User: An arginine sits in a loop of my target, at a site it shares with two strand tryptophans. The target is UPF0235 protein DK28_0202940 from Eubacteriales, and the design is a 65-residue minibinder.

Target: MLFVREDKNGVIFKVWISFKAKKNQLTGLWADALHIKVAALPVEGKANETCCSFLAQKLGVPKSSVKIISGARSREKLIKITGANQQQILDLLK

Starting binder: DREAERFARMKAVMRRFEVEANRIQDEYRASGDRSPAGLQELVRKLLASYDREDAELERIQAESQ

Here is the predicted structure of the unmutated complex.
Amino acid sequence: MLFVREDKNGVIFKVWISFKAKKNQLTGLWADALHIKVAALPVEGKANETCCSFLAQKLGVPKSSVKIISGARSREKLIKITGANQQQILDLLK
Amino acid sequence: DREAERFARMKAVMRRFEVEANRIQDEYRASGDRSPAGLQELVRKLLASYDREDAELERIQAESQ
């Protein structure tokens, strides 16, 4: 099941990043993480920036509220979004 | 349980390829080469490794259907 949990002011969940996509897209669940294909090269900074921007757009939240709190150099990342809740994240899998 | 076994298999694949990706990145860092050609080679090696990983993960994921 998706790794997702709420805290005092937001939600934390896992993502798994894949590359070689024509556009950014959410494809579902891989293991305990949201599987996201990014249209960015796997160099530090580019993929992370794209991932955060994509999630912000999908959830209708400011980009500044989306943080990578673990896994900045990994394909598996922990994301915290301030001002969002668990149900909003789970709804992405519908 | 088959779902628990599939999860463990996916995590094992992810861990194995993380070691490979770390090695590729460490070699780039150690080379000192920061030219455009050096960066292109890093990207090429990473994408090739990630393609193989994704193929294995997709195969395991398909077994759950």

How do they meet?

Expert: That arginine, Arg75, forms salt bridges with Glu53 and Asp54 on the binder's second helix, and both binder helices rest on target Trp16 and Trp30. All structures and outcomes here are computed, with no experimental confirmation. Each trial mutates the incumbent, the best binder so far.

User: Would arginine in place of Glu58 be expected to raise or lower binding?

Expert: Neither; predicted binding is about the same, so the incumbent stays. This second-helix position lets go of target Trp30, while new first-helix contacts may compensate.

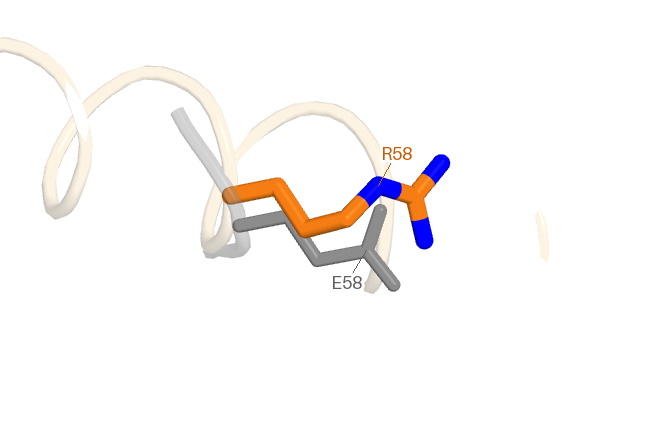
Arginine (orange) in place of Glu58 (gray), with the old binder overlaid on the new pose; target residues, otherwise blue, are too distant to draw. Only one of the repeated predictions is pictured each time, with dashes for its possible hydrogen bonds; only those that persist from model to model count as bonds in the text.

User: Do tyrosine in place of Leu39 and serine in place of Asp54 weaken or strengthen the predicted association?

Expert: They weaken it greatly in the prediction. Tyr39 only grazes the target, Ser54 loses the aspartate's contacts with target Ser18, Trp30 and Arg75, and the binder shifts. The lost salt bridge is a plausible cause, though neither mutation is isolated.

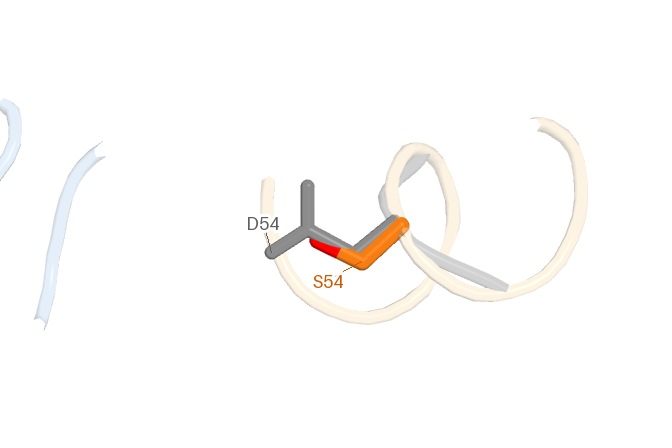
Serine in place of Asp54, with the old binder overlaid on the new pose and no target residue near enough to draw.

User: Is the binder improved by glutamine in place of Glu18 and phenylalanine in place of Gln25?

Expert: It appears so, and this becomes the incumbent. On the first helix, Gln18 turns a glancing contact with target Ser74 into a hydrogen bond, while Phe25 only brushes target Pro42 and Arg73. Either could supply the predicted gain.

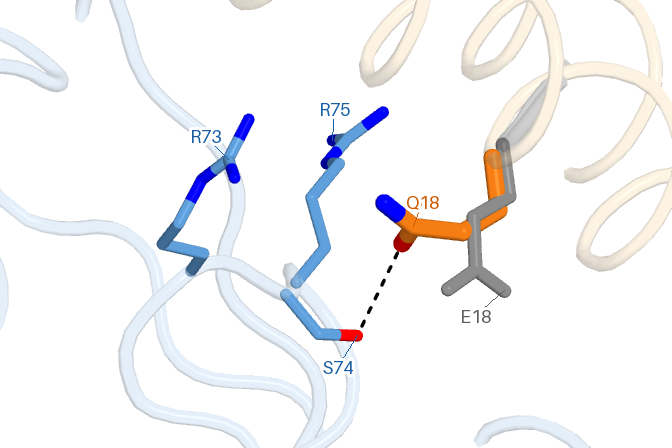
Glutamine in place of Glu18, beside target Arg73, Ser74 and Arg75.

User: Do phenylalanine in place of Leu39 and leucine in place of Glu58 hurt modelled binding?

Expert: Yes, predicted binding drops. On the second helix, Phe39 keeps target Val43 and adds Glu44, but Leu58 nearly loses target Trp30, and the binder's own Val43 leaves target Val43.

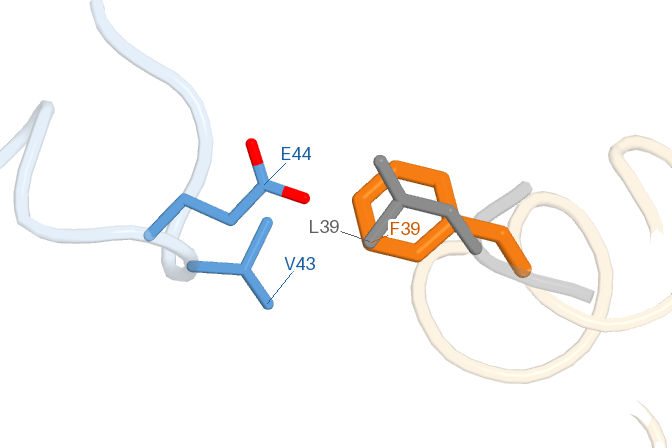
Phenylalanine in place of Leu39, beside target Val43 and Glu44.

User: Are glutamate in place of Asp26 and leucine in place of Glu53 likely to strengthen binding?

Expert: No, they are predicted to weaken it greatly. Position 26 has no steady contact either way. Leu53 still meets target Trp16 but cannot pair with Arg75, suggesting that the charge matters.

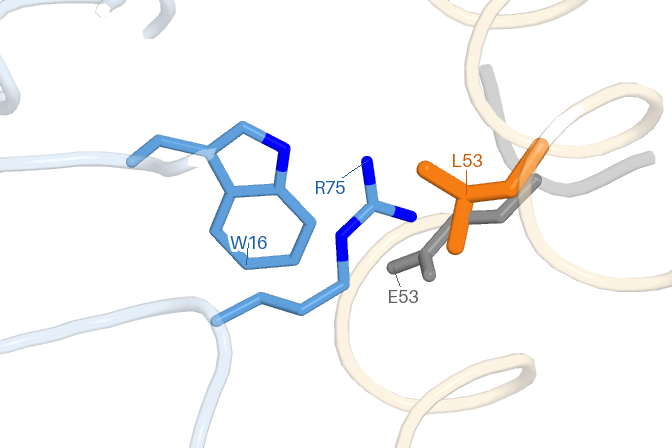
Leucine in place of Glu53, beside target Trp16 and Arg75.

User: Would phenylalanine in place of Leu42 be expected to raise or lower binding?

Expert: Neither, most likely, so the incumbent stays. Binder positions 42 and 43 both lose their packing against target Val43, which therefore seems dispensable.

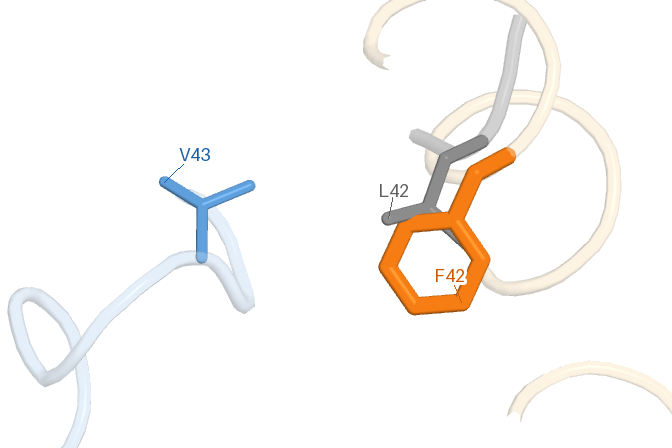
Phenylalanine in place of Leu42, near target Val43.

User: Do methionine in place of Asp54 and asparagine in place of Gln61 weaken or strengthen the modelled association?

Expert: They are predicted to weaken it severely. In the incumbent, Asp54 bonds to target Ser18 and Arg75, and Gln61 to the backbone of target Leu29. The variant cannot be placed reliably, so its contacts are unknown.

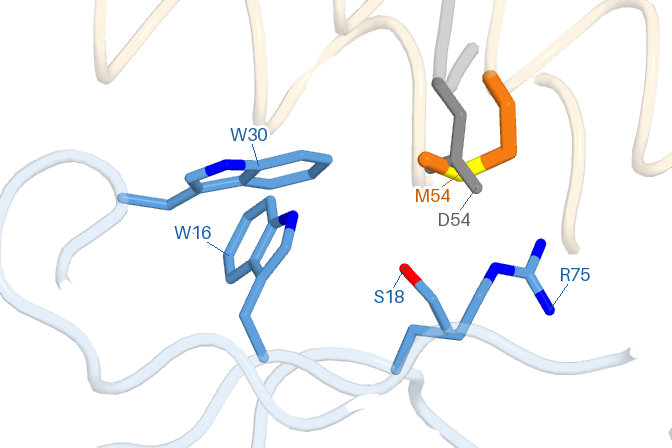
Methionine in place of Asp54, with target Trp16, Ser18, Trp30 and Arg75.

User: Is the binder improved by leucine in place of Met14?

Expert: It appears not; modelled binding worsens sharply. This first-helix residue keeps target Trp16 and adds Glu76, but binder Glu53 loses its contact with that tryptophan. Perhaps branched leucine fits less well than flexible methionine.

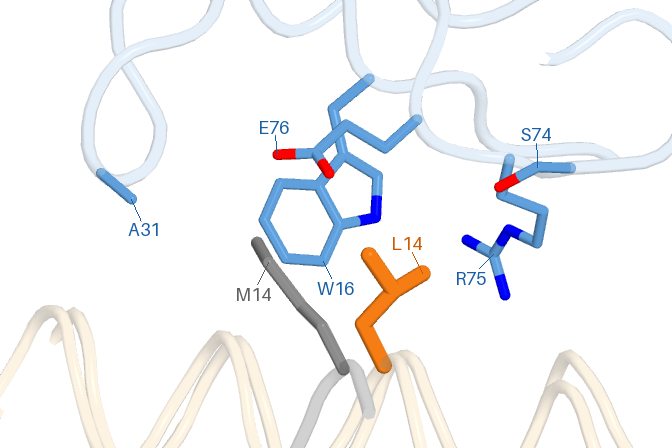
Leucine in place of Met14, with target residues including Trp16 and Glu76.

User: Does glutamate in place of Asp54 hurt computed binding?

Expert: Yes, it is predicted to. Glutamate keeps the salt bridge to target Arg75 and leans on both tryptophans, but loses the hydrogen bond to target Ser18, while binder Gln61 leaves target Trp30. The charge is unchanged, so the extra length probably fits poorly.

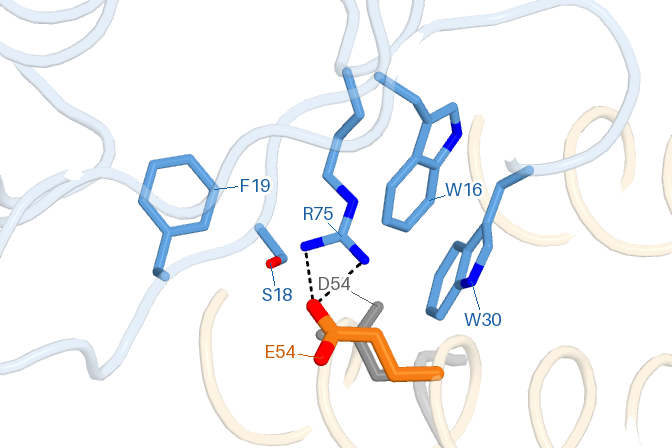
Glutamate in place of Asp54, with target Trp16, Ser18, Phe19, Trp30 and Arg75.

User: Are alanine in place of Gln18 and lysine in place of Leu47 likely to strengthen binding?

Expert: No, they are expected to weaken it. Alanine cannot make the hydrogen bond to target Ser74. Leu47 nestles against target Phe19, Lys20 and Pro42, whereas lysine only skims the proline, perhaps repelled by the target's lysine.

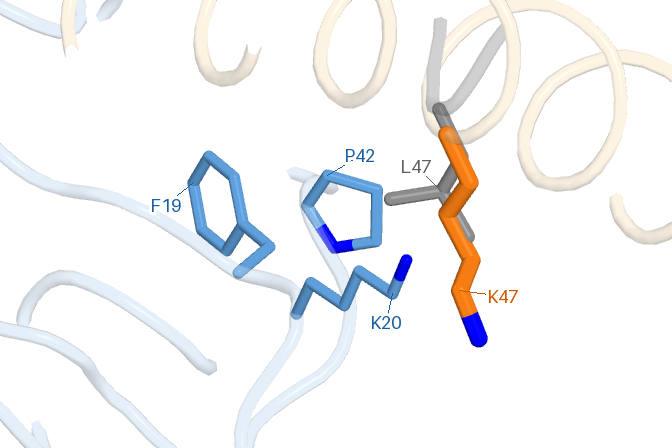
Lysine in place of Leu47, near target Phe19, Lys20 and Pro42.

User: Would aspartate in place of Phe7 and isoleucine in place of Glu56 be expected to raise or lower binding?

Expert: Raise it, most likely, and both join the incumbent. On the first helix, position 7 keeps target Ala31 and loses Asp32, while position 56 has no lasting contact before or after. The contacts do not explain the predicted gain.

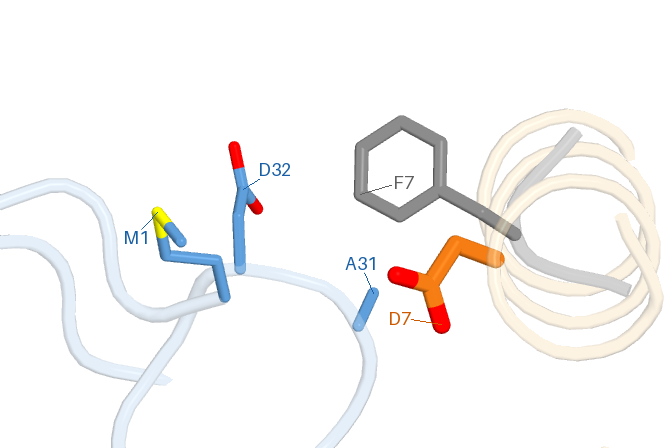
Aspartate in place of Phe7, near target Met1, Ala31 and Asp32.

User: Do isoleucine in place of Met14 and phenylalanine in place of Leu47 weaken or strengthen the predicted association?

Expert: They weaken it, as modelled. Phe47 keeps leucine's partners and Ile14 adds target Trp30 and Glu76, but binder Glu53 and Asp54 lose target Trp16 and Ser18, respectively. Added contacts need not mean a better fit.

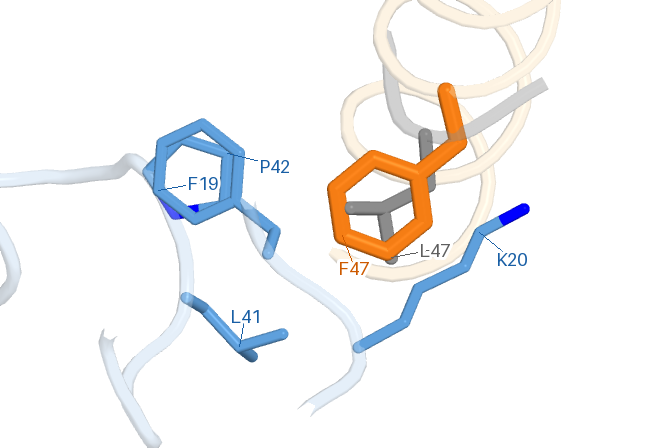
Phenylalanine in place of Leu47, with target Phe19, Lys20, Leu41 and Pro42.

User: Is the binder improved by aspartate in place of Arg29?

Expert: It appears so, making this the incumbent. A positive charge on the first helix near target Arg73 gives way to a salt bridge. Trading repulsion for attraction plausibly explains the predicted gain, even though binder Asp54 loses its bond to target Ser18.

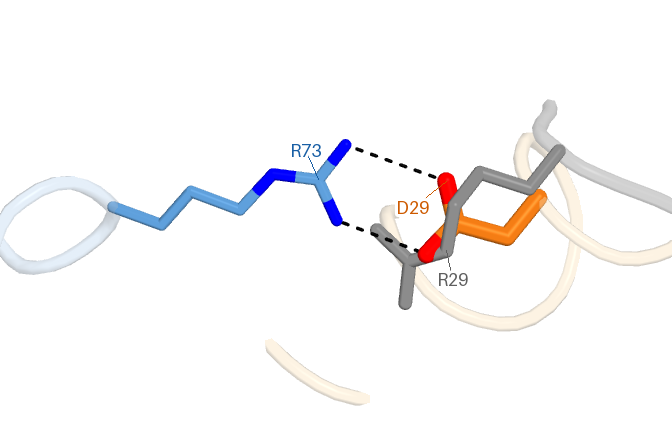
Aspartate in place of Arg29, beside target Arg73.

User: Do valine in place of Phe25 and valine in place of Leu57 hurt modelled binding?

Expert: Yes, predicted binding falls steeply. The incumbent's Phe25 lies against target Arg73; the smaller valine loses that contact, and binder Asp29's salt bridge goes too. Val57 still touches both target tryptophans, though it may share the blame.

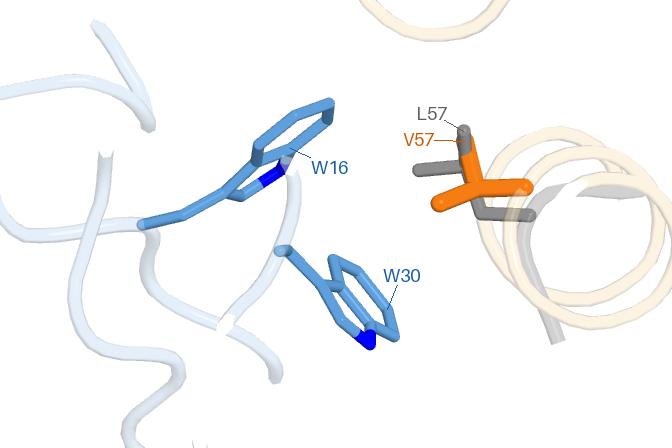
Valine in place of Leu57, beside target Trp16 and Trp30.

User: Are glutamate in place of Phe25 and alanine in place of Glu58 likely to strengthen binding?

Expert: No, they are predicted to weaken it. Binder Glu25 and Asp26 gain salt bridges to target Arg73, while Ala58 scarcely reaches target Trp30. With Asp29 already pairing with that arginine, more acid may add little.

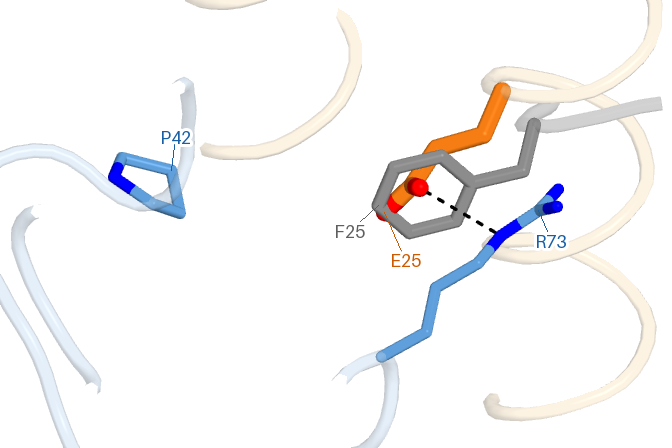
Glutamate in place of Phe25, near target Pro42 and Arg73.

User: Would isoleucine in place of both Lys11 and Met14 be expected to raise or lower binding?

Expert: Lower it by a lot, in the prediction. Ile11 forfeits lysine's salt bridges to target Asp32 and Glu76, and binder Gln61 loses its contacts. Ile14 still meets target Trp16, but every variant replacing Met14 fares worse, so both mutations may contribute.

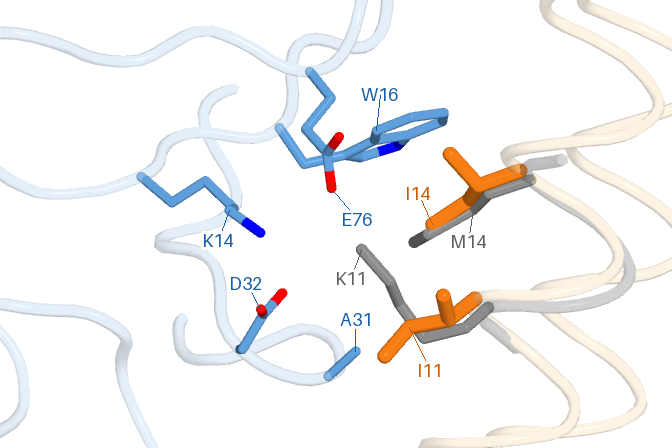
Isoleucine in place of Lys11 and Met14, with target Lys14, Trp16, Ala31, Asp32 and Glu76.

User: Which design comes out best, and what does this target want?

Expert: The best design is: DREAERDARMKAVMRRFQVEANRIFDEYDASGDRSPAGLQELVRKLLASYDREDAILERIQAESQ

It carries Asp7, Gln18, Phe25, Asp29 and Ile56, and is predicted to bind far better than the start, with a confidently modelled interface.

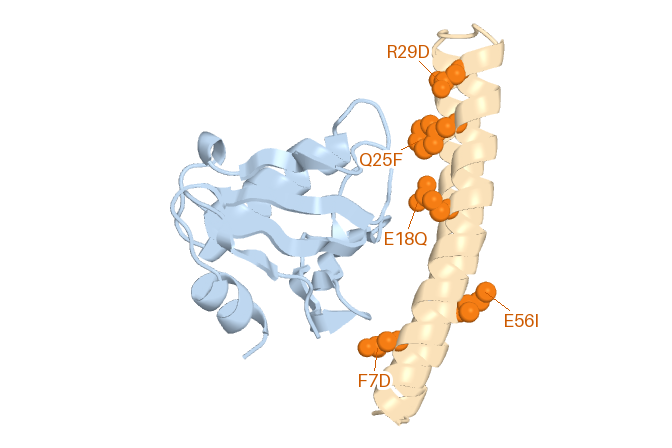
The final complex, with the target pale blue, the binder pale orange and side chains that differ from the start as orange spheres.

The predictions favor acids facing the target's arginines: binder Glu53 and the short Asp54 at Arg75, and binder Asp29 at Arg73. Paired mutations also point to binder Lys11 for target Asp32 and Glu76, Gln18 as a hydrogen-bond partner for target Ser74, and Phe25's ring against target Arg73.

For nonpolar packing, they favor binder Met14 on target Trp16, Leu57 across both tryptophans, and Leu47 against target Phe19 and Pro42, which the binder's untested Tyr50 also touches. They disfavor branching at binder position 14, lysine at 47, a longer acid at 54, and removing the charges at 11, 53 or 54, though much of that evidence comes from mutations made together.